# An antibody Fv against the CdiA C-terminal domain

The binder covered a surface near the start of the target sequence: a short strand, the long loop after it and one side of a helix. The target was a bacterial tRNA nuclease CdiA C-terminal domain-containing protein.

Target: MSKKYEVVVKTDLIDSPHDHEMTAAVILAHHFKTNVIFLRPERKKTPDIEANGTKWEVKSPKGDGRKTIDNNLRTARKQSHNIVIDLRRAKLHQKKAEARIRYYLASGPHDIKRLKIITKARKIIDIL

Starting Fv: VH: EVQLVQSGAEVKKPGASVKVSCEASGYNITDYAINWVRQATGQGPEWMGWMKVKTNVKGYAQKFQGRVTLTGDTSISTAYMELSSLRSEDTAVYYCARLLEMPGRFGFLGSDLWGRGTLVTVSS VL: DIVMTQSPSILSASVGDRVTITCRASQTVGDYLAWYQQKPAEAPKLLIYKASTLQSGVPSRFSGSGSGTEFTLTISSLQPDDFGIYYCQQLRRYPVNFGQGTKVEIK

The two are predicted to dock like this:
């Protein structure tokens, strides 16, 4: 039987993660081989989750345009240097989304240290 | 018949641990979150935590963080609550309960199905 | 933590009476409130959720109202089966705690 890593929700109930965010955390816990914690906002810039002491911001775009990717990256950078883009709900084709993310990273200065993608097949791709 | 079947009463010494089981009968435990609530004699219920057994997603009341462990086994439709470092004030009836969830997001409306309770007595 | 305060602590009533139990929250809980009935040596039983929605199988003489910080449970005509202890529970913020209870007893 495979070891199960747990996801612990520390948010207030009214701020509970949506089902798709819960699923993303489960996928990340298995990838990191560690527990994942949804953090309670204590300050304006509180990242969504923590794994092994690293704090990550998770975005789950739904749109189909390049602006959707750019906006999600822009807002995520305000919250953490470590970003997960969950493409499972994106209307944009995965290859196009990946290409846009790589273009964004190459097009100018940024402070992103780590960037991971959750694919529609529930796989993790390391971009940075 | 849909029910939650809990393990029997336990007597423990201070410093010990107790593990209470909760088996979902007539439905699969993976369909709902399981809530854990205790009640000392003459007092109101006290919430301890919840767990989705299928995904191992859980939340704990801060009061019990570090002492309570919620686990489960989907193959036998069973959830468990373990409380460590027992003290006399932990003497209570421990309930598991099925949680009514909000549609489309994780959140609770209340507990609509309850086990009969497990008395845990902590005495020297 | 949100403090849930019920009133009265004890309510003496006769069969057929209209009874009202109040639950007050120390801060807004919106409509995230449930009501339970508990009889001696039994688990709580869900009566009302989302402040005013009657749980399946609960008699229509039970009703709930309120939002924000003040809530009521009303029994329109008290029956012998309705004596027991009633609890409210807020479900907006952790810990999702209960009120201290209201005992409804025979006059």
């Amino acid at each position: 039987m495979s070891k199960k890593y747990e996801v612990v929700v520390k948010t207030d109930l009214i701020d509970s993660p949506h089902d798709h965010e819960m699923t993303a955390a489960v996928i990340l816990a298995h990838h990191f081989k560690t527990n994942v914690i949804f953090l309670r906002p204590e300050r304006k810039k509180t990242p969504d989750i923590e794994a092994n002491g690293t704090k990550w911001e998770v975005k789950s775009p739904k749109g189909d345009g390049r602006k959707t990717i750019d906006n999600n990256l822009r807002t995520a950078r305000k919250q953490s240097h470590n970003i997960v883009i969950d493409l499972r709900r994106a209307k944009l084709h995965q290859k196009k989304a990946e290409a846009r993310i790589r273009y964004y990273l190459a097009s100018g200065p940024h402070d992103i240290k780590r960037l991971k993608i959750i694919t529609k097949a529930r796989k993790i791709i390391d971009i940075l | 018949e849909v029910q939650l079947v809990q393990s029997g009463a336990e007597v423990k010494k201070p410093g010990a641990s107790v593990k209470v089981s909760c088996e979902a009968s007539g439905y699969n435990i993976t369909d709902y979150a399981i809530n854990w609530v205790r009640q000392a004699t003459g007092q109101g219920p006290e919430w301890m935590g919840w767990m989705k057994v299928k995904t191992n997603v859980k939340g704990y009341a801060q009061k019990f963080q570090g002492r309570v462990t919620l686990t489960g086994d989907t193959s036998i439709s069973t959830a468990y609550m373990e409380l460590s470092s027992l003290r006399s004030e932990d003497t209570a009836v421990y309930y598991c309960a099925r949680l009514l969830e909000m549609p489309g997001r994780f959140g609770f409306l209340g507990s609509d199905l309850w086990g009969r309770g497990t008395l845990v007595t902590v005495s020297s | 933590d949100i403090v849930m305060t019920q009133s009265p602590s004890i309510l003496s009533a006769s069969v057929g009476d209209r009874v009202t139990i109040t639950c007050r929250a120390s801060q807004t809980v919106g409509d995230y409130l449930a009501w339970y009935q508990q009889k001696p040596a039994e688990a709580p039983k869900l009566l009302i959720y989302k402040a005013s929605t009657l749980q399946s199988g609960v008699p229509s003489r039970f009703s709930g109202s309120g939002s924000g910080t003040e809530f009521t449970l009303t029994i329109s005509s008290l029956q012998p089966d309705d004596f027991g202890i009633y609890y409210c529970q807020q479900l907006r913020r952790y810990p999702v705690n209960f009120g201290q209870g209201t005992k409804v007893e025979i006059k």

All structures and binding effects here were computed, and only experiments could confirm them. H: and L: mark the binder's heavy and light chains, numbered sequentially along each; unprefixed residues belong to the target. Each mutant was built on and compared with the reference, the best design up to that point.

## CDR-H2 and the tip of CDR-H3

The first mutant had proline in place of H:Lys58, which formed a salt bridge with Glu6 and backbone hydrogen bonds with Val7 and Val9. Predictions indicated that it should bind far less tightly than the reference. No reliable pose emerged. Proline lacks both the charge and the backbone NH, so it probably disrupted pairing with the strand.

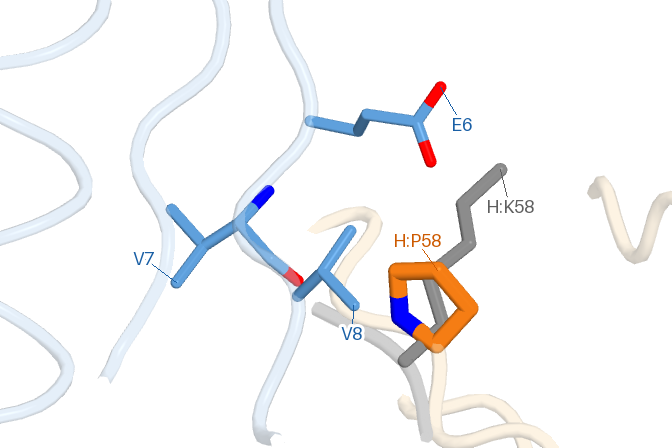
Proline (orange) in place of H:Lys58 (gray), laid onto the earlier pose, with target residues Glu6, Val7 and Val8 in blue. In every panel, a dashed line is a polar contact in that particular model; the discussion ignores those that don't recur across predictions.

With serine in place of H:Thr55, which grazed Val26, the binder roughly matched the reference in predicted affinity. Serine grazed Val26 too, suggesting that the missing methyl mattered little. Threonine stayed.

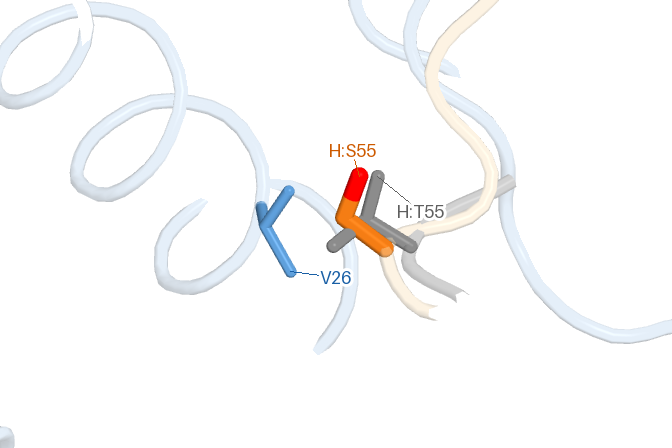
Serine in place of H:Thr55, near Val26.

Next came arginine in place of H:Lys54, whose backbone hydrogen-bonded to Lys4, and aspartate in place of H:Gly104, at the fringe of His18 and Asp19. Against the reference, predicted binding was weaker. The pose was uncertain, and neither substitution could be singled out.

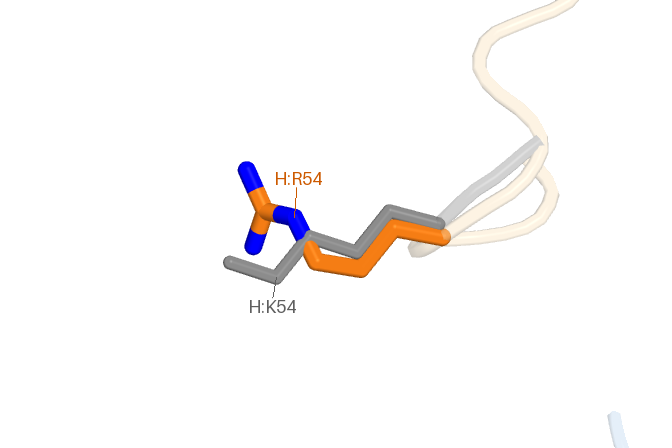
Arginine in place of H:Lys54, with no target residue close enough to draw.

Glycine in place of H:Arg105 removed a side chain that lay against His18 and hydrogen-bonded to the backbone of Ile14 and Ser16. This mutant was expected to bind far less tightly than the reference. It could not be placed confidently, consistent with the arginine anchoring the target's loop.

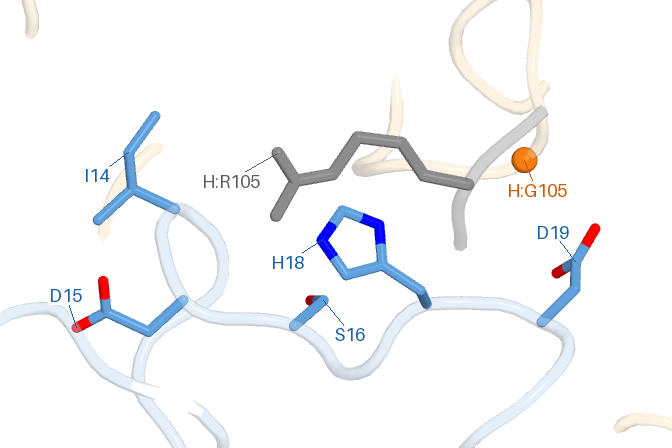
Glycine in place of H:Arg105, with Ile14, Asp15, Ser16, His18 and Asp19.

## The CDR3 loops and the helix face

One mutant combined glycine in place of L:Arg92, which packed and paired backbones with Ile14, and lysine in place of L:Tyr94, which rested on Thr11, Asp12 and Leu13. With both in place, the binder fell far below the reference in predicted affinity. No dependable pose remained; lost packing at either position may have contributed.

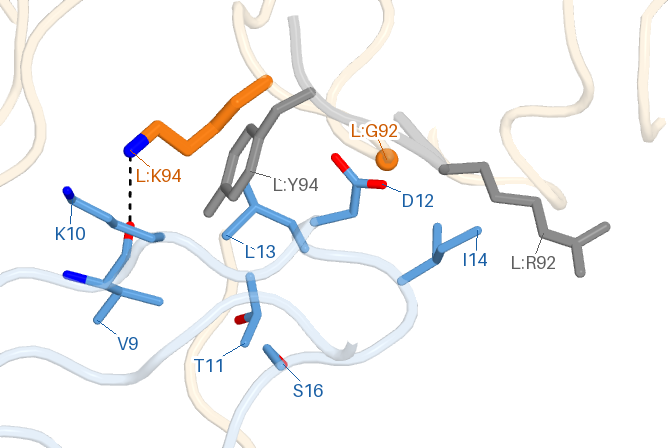
Glycine in place of L:Arg92 and lysine in place of L:Tyr94, along Val9 to Ile14.

Aspartate in place of H:Gly104, beside His18 and Asp19, was then tested alone. Versus the reference, computed binding was far weaker. The model found no convincing arrangement, plausibly because the new carboxylate repelled Asp19. This substitution could therefore have accounted for the earlier double mutant's loss.

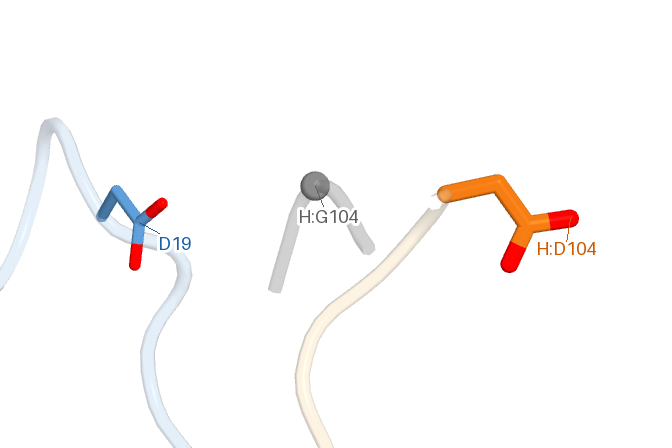
Aspartate in place of H:Gly104, laid onto the earlier pose beside Asp19.

Isoleucine in place of H:Thr55, near Val26, accompanied threonine in place of H:Val57, which packed against Val7 and Met22. The mutant was predicted to bind less tightly than the reference. Its placement was unreliable. A hydroxyl may have suited that nonpolar patch poorly, though the isoleucine could also have been responsible.

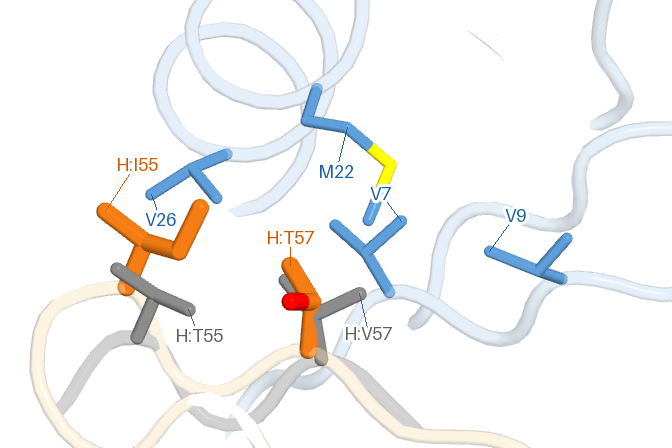
Isoleucine in place of H:Thr55 and threonine in place of H:Val57, with Val7, Val9, Met22 and Val26.

Serine in place of H:Arg105, which held the Ile14 to His18 stretch, came with isoleucine in place of H:Phe108, which touched Leu13. With these in place, the binder underperformed the reference in the model. Isoleucine still reached Leu13, but serine made no lasting contact and L:Arg92 lost its bond to Ile14. Losing the arginine seemed the likelier cause.

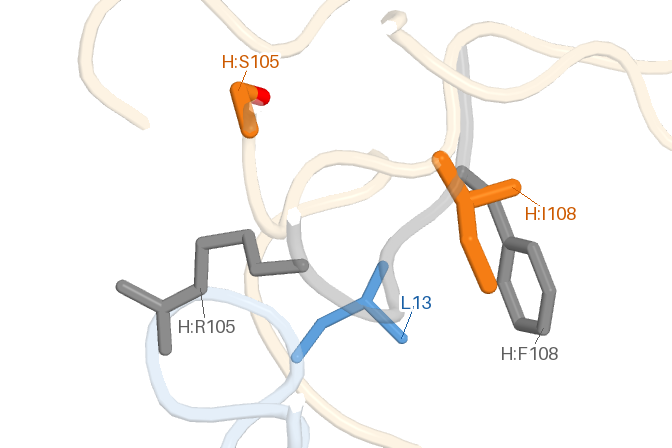
Serine in place of H:Arg105 and isoleucine in place of H:Phe108, with Leu13, the old binder laid onto the new pose.

The next mutant had arginine in place of H:Glu101, which had no stable contact, and tyrosine in place of H:Phe106, which engaged Ser16, Pro17 and Met22. Against the reference, predicted binding was tighter, and both were kept. H:Arg101 formed a salt bridge with Asp19, while H:Tyr106 retained the backbone bonds and packed against Asp19 and Met22. H:Gly104 and H:Gly107 gained backbone bonds to Asp19 and Ser16. Charge complementarity probably helped, although neither substitution was isolated.

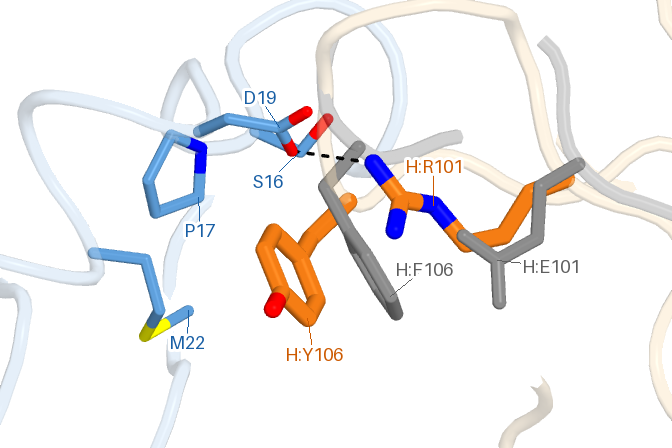
Arginine in place of H:Glu101 and tyrosine in place of H:Phe106, with Ser16, Pro17, Asp19 and Met22.

## CDR-H2 and CDR-L3 along the strand and loop

Aspartate in place of H:Lys54, backbone-bonded to Lys4, was paired with tyrosine in place of L:Arg92, which by then packed against Ile14 and paired backbones with Leu13. This mutant was expected to bind more tightly than the reference, and replaced it. L:Tyr92 bonded to both Leu13 and Ile14, while H:Asp54 only brushed Lys4. Better loop pairing or less positive charge near Lys4 might have explained the gain.

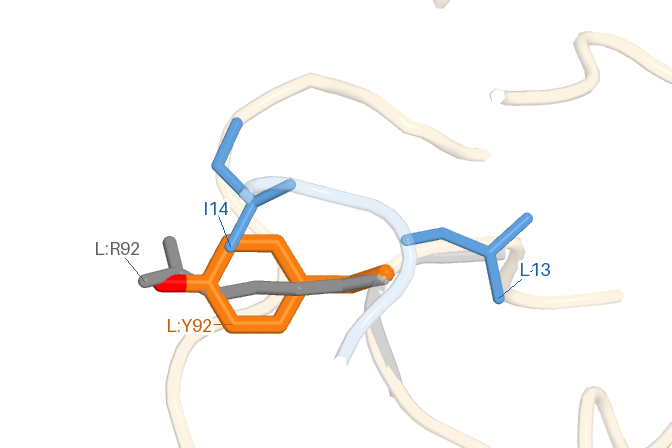
Tyrosine in place of L:Arg92, beside Leu13 and Ile14.

With alanine in place of H:Val57, which now packed only against Met22, the binder outperformed the reference in predicted affinity and succeeded it. Alanine kept that contact, H:Arg105 gained a bond to the Ile14 backbone and H:Tyr106 packed against Pro17, though some packing on Asp12 and Leu13 disappeared. The smaller side chain may have let the binder settle differently.

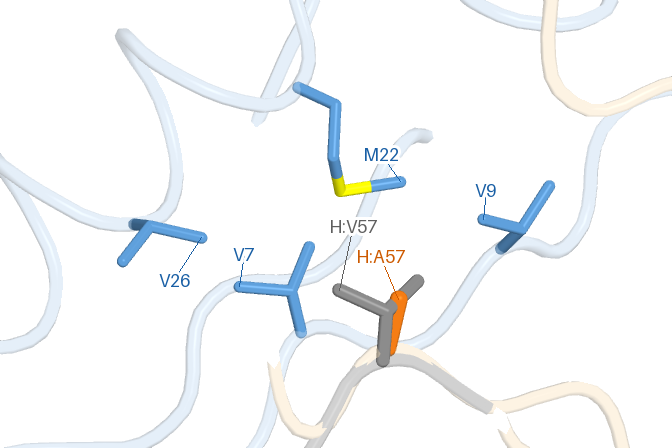
Alanine in place of H:Val57, with Val7, Val9, Met22 and Val26.

Four substitutions came together: threonine in place of H:Asp54, leucine in place of H:Gly59, tyrosine in place of L:Leu91 and glutamate in place of L:Tyr92. The first three old residues skimmed Lys4, Val9 and Leu13, respectively; L:Tyr92 contacted Asp12 and Leu13. Versus the reference, modelled binding was weaker. H:Leu59 and L:Tyr91 added packing, but H:Arg105 and H:Gly107 each lost a bond to Ser16. Those losses, or an acid near Asp12, may have outweighed it.

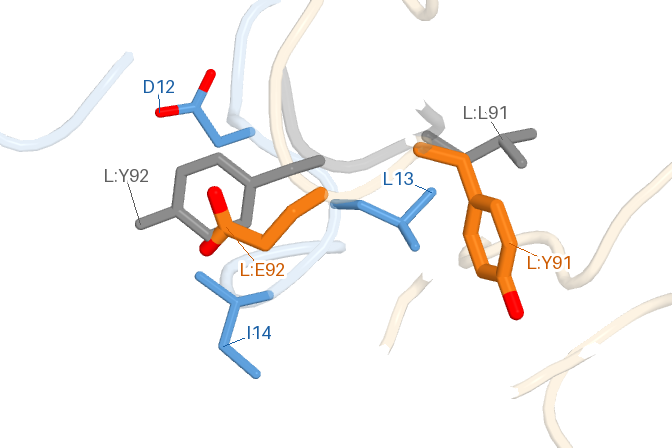
Tyrosine in place of L:Leu91 and glutamate in place of L:Tyr92, with Asp12, Leu13 and Ile14.

Leucine in place of H:Asn56, which contacted Lys4 through Val7, accompanied isoleucine in place of H:Gly107, backbone-bonded to Ser16. The mutant was predicted to bind less tightly than the reference. Leucine preserved the packing but lost asparagine's bond to the Tyr5 backbone, and isoleucine traded the Ser16 bond for contact with Ile14. Nonpolar contact apparently did not repay the missing hydrogen bonds.

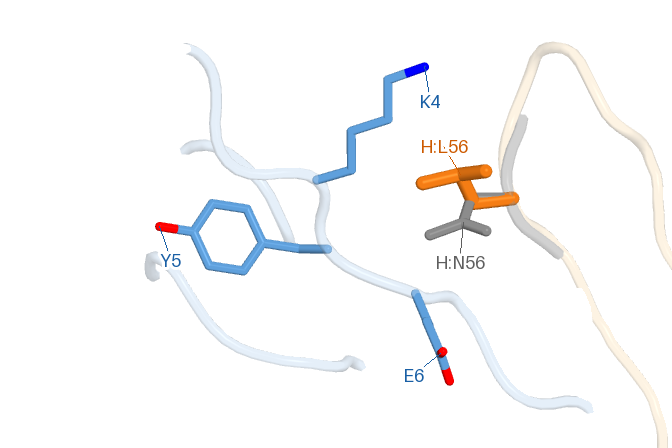
Leucine in place of H:Asn56, with Lys4, Tyr5 and Glu6.

Another mutant had arginine in place of L:Tyr94, which lay along Val9, Lys10 and Thr11. It also had phenylalanine in place of H:Ile29, alanine in place of L:Gln55 and serine in place of L:Val96, none of which steadily touched the target. With all four in place, the binder outperformed the reference computationally, and all were carried forward. L:Arg94 packed against Lys10 and bonded through its backbone to Asp12, L:Ser96 grazed Leu13, and H:Phe108 regained Leu13. A better fit along the loop was plausible, but no substitution could be credited alone.

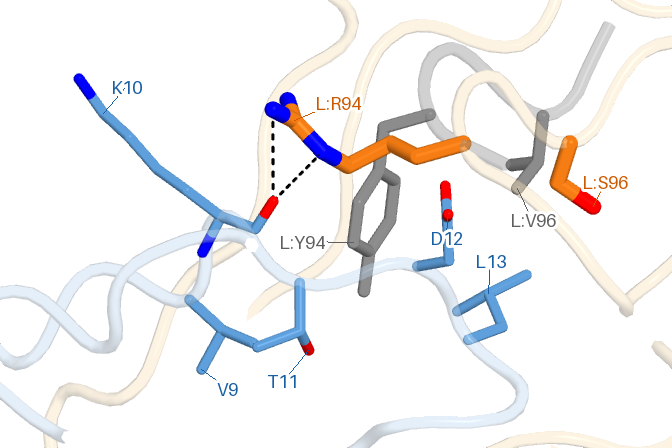
Arginine in place of L:Tyr94 and serine in place of L:Val96, along Val9 to Leu13.

Valine in place of H:Ala57, on Met22, came with asparagine in place of H:Gly107, bonded to Ser16. Versus the reference, predicted binding was about the same, and neither was kept. Valine added contact with Val7, while asparagine only skimmed the loop and lost the Ser16 bond. These effects may have offset each other.

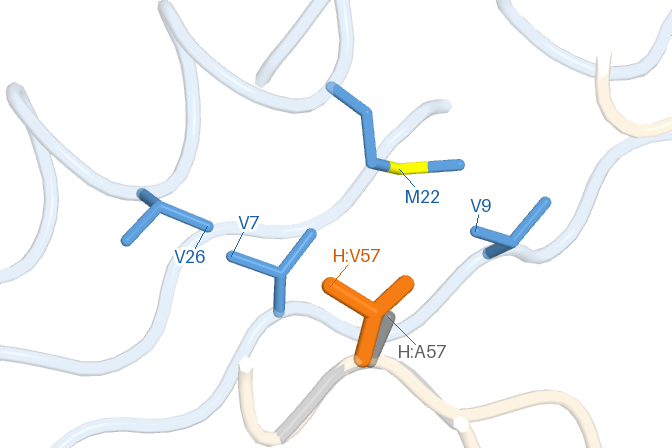
Valine in place of H:Ala57, with Val7, Val9, Met22 and Val26.

Lysine in place of L:Arg94, which contacted Lys10 and Asp12, was expected to bind about as well as the reference. It kept the Asp12 bond, bonded to the Val9 backbone and packed against Thr11 and Leu13. Arginine stayed, but lysine's tolerance here suggested that glycine at L:92 had driven the earlier joint loss, albeit in a different background.

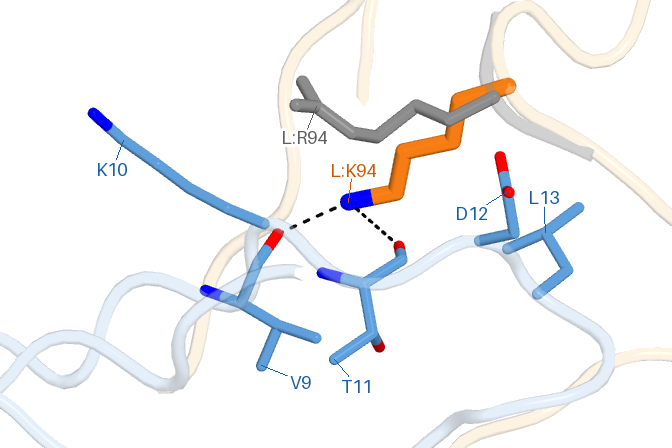
Lysine in place of L:Arg94, along Val9 to Leu13.

## The CDR-H3 tip and its surroundings

Proline in place of H:Gly104, backbone-bonded to Asp19, was combined with serine in place of H:Arg105, which held Ser16 and His18. Alongside were threonine in place of H:Asp54 and arginine in place of L:Ser96, which grazed Lys4 and Leu13, respectively. With these in place, the binder underperformed the reference in predicted affinity. Proline kept the Asp19 bond and threonine bonded to Lys4 through its backbone, but serine made only glancing contacts and L:Arg96 no steady ones. Losing H:Arg105 was again a likely contributor.

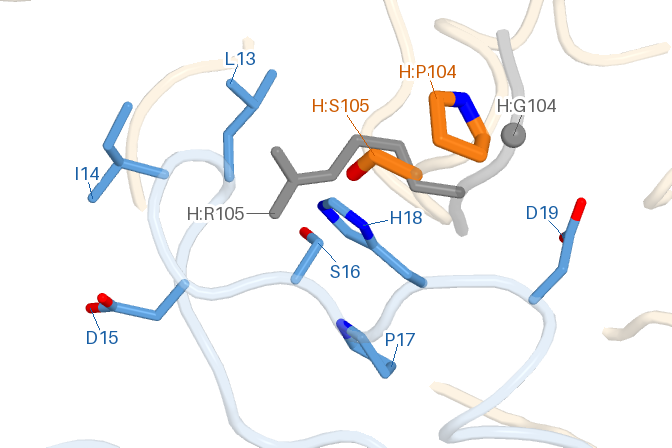
Proline in place of H:Gly104 and serine in place of H:Arg105, along Leu13 to Asp19.

## The whole interface

The best design was the mutant that introduced L:Arg94. It had a confidently modelled interface and was predicted to bind far more tightly than the starting Fv.

Final Fv: VH: EVQLVQSGAEVKKPGASVKVSCEASGYNFTDYAINWVRQATGQGPEWMGWMKVDTNAKGYAQKFQGRVTLTGDTSISTAYMELSSLRSEDTAVYYCARLLRMPGRYGFLGSDLWGRGTLVTVSS VL: DIVMTQSPSILSASVGDRVTITCRASQTVGDYLAWYQQKPAEAPKLLIYKASTLASGVPSRFSGSGSGTEFTLTISSLQPDDFGIYYCQQLYRRPSNFGQGTKVEIK

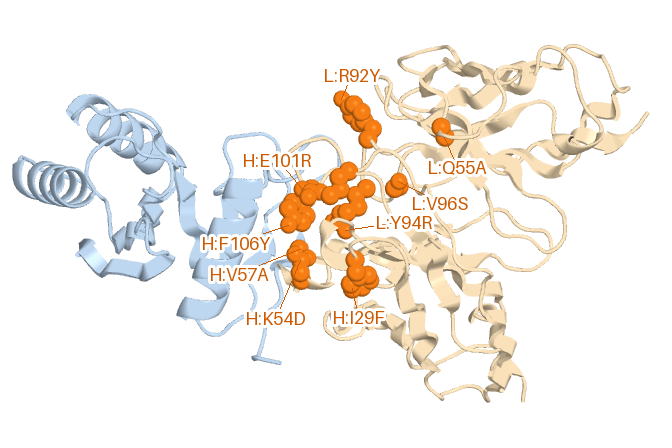
The final complex, with the target pale blue, the binder pale orange and side chains that differ from the start as orange spheres.

Along the strand, the predictions favored backbone pairing through H:Asn56 and H:Lys58, with the asparagine's side chain reaching Tyr5 and the lysine's charge meeting Glu6. Against Met22, they favored a small nonpolar residue at H:57.

From Ser16 to Met22, they favored arginine at H:105, an aromatic ring at H:106, glycines at H:104 and H:107, and a positive charge at H:101 facing Asp19. Around Asp12 to Ile14, the preferred design used L:Tyr92, a salt bridge from L:Arg93 and a long basic side chain at L:94, with H:Phe108 covering Leu13.

The predictions disfavored proline at H:58, aspartate at H:104 and shortening H:Arg105. Combinations that traded hydrogen bonds for nonpolar bulk also fared poorly in the models.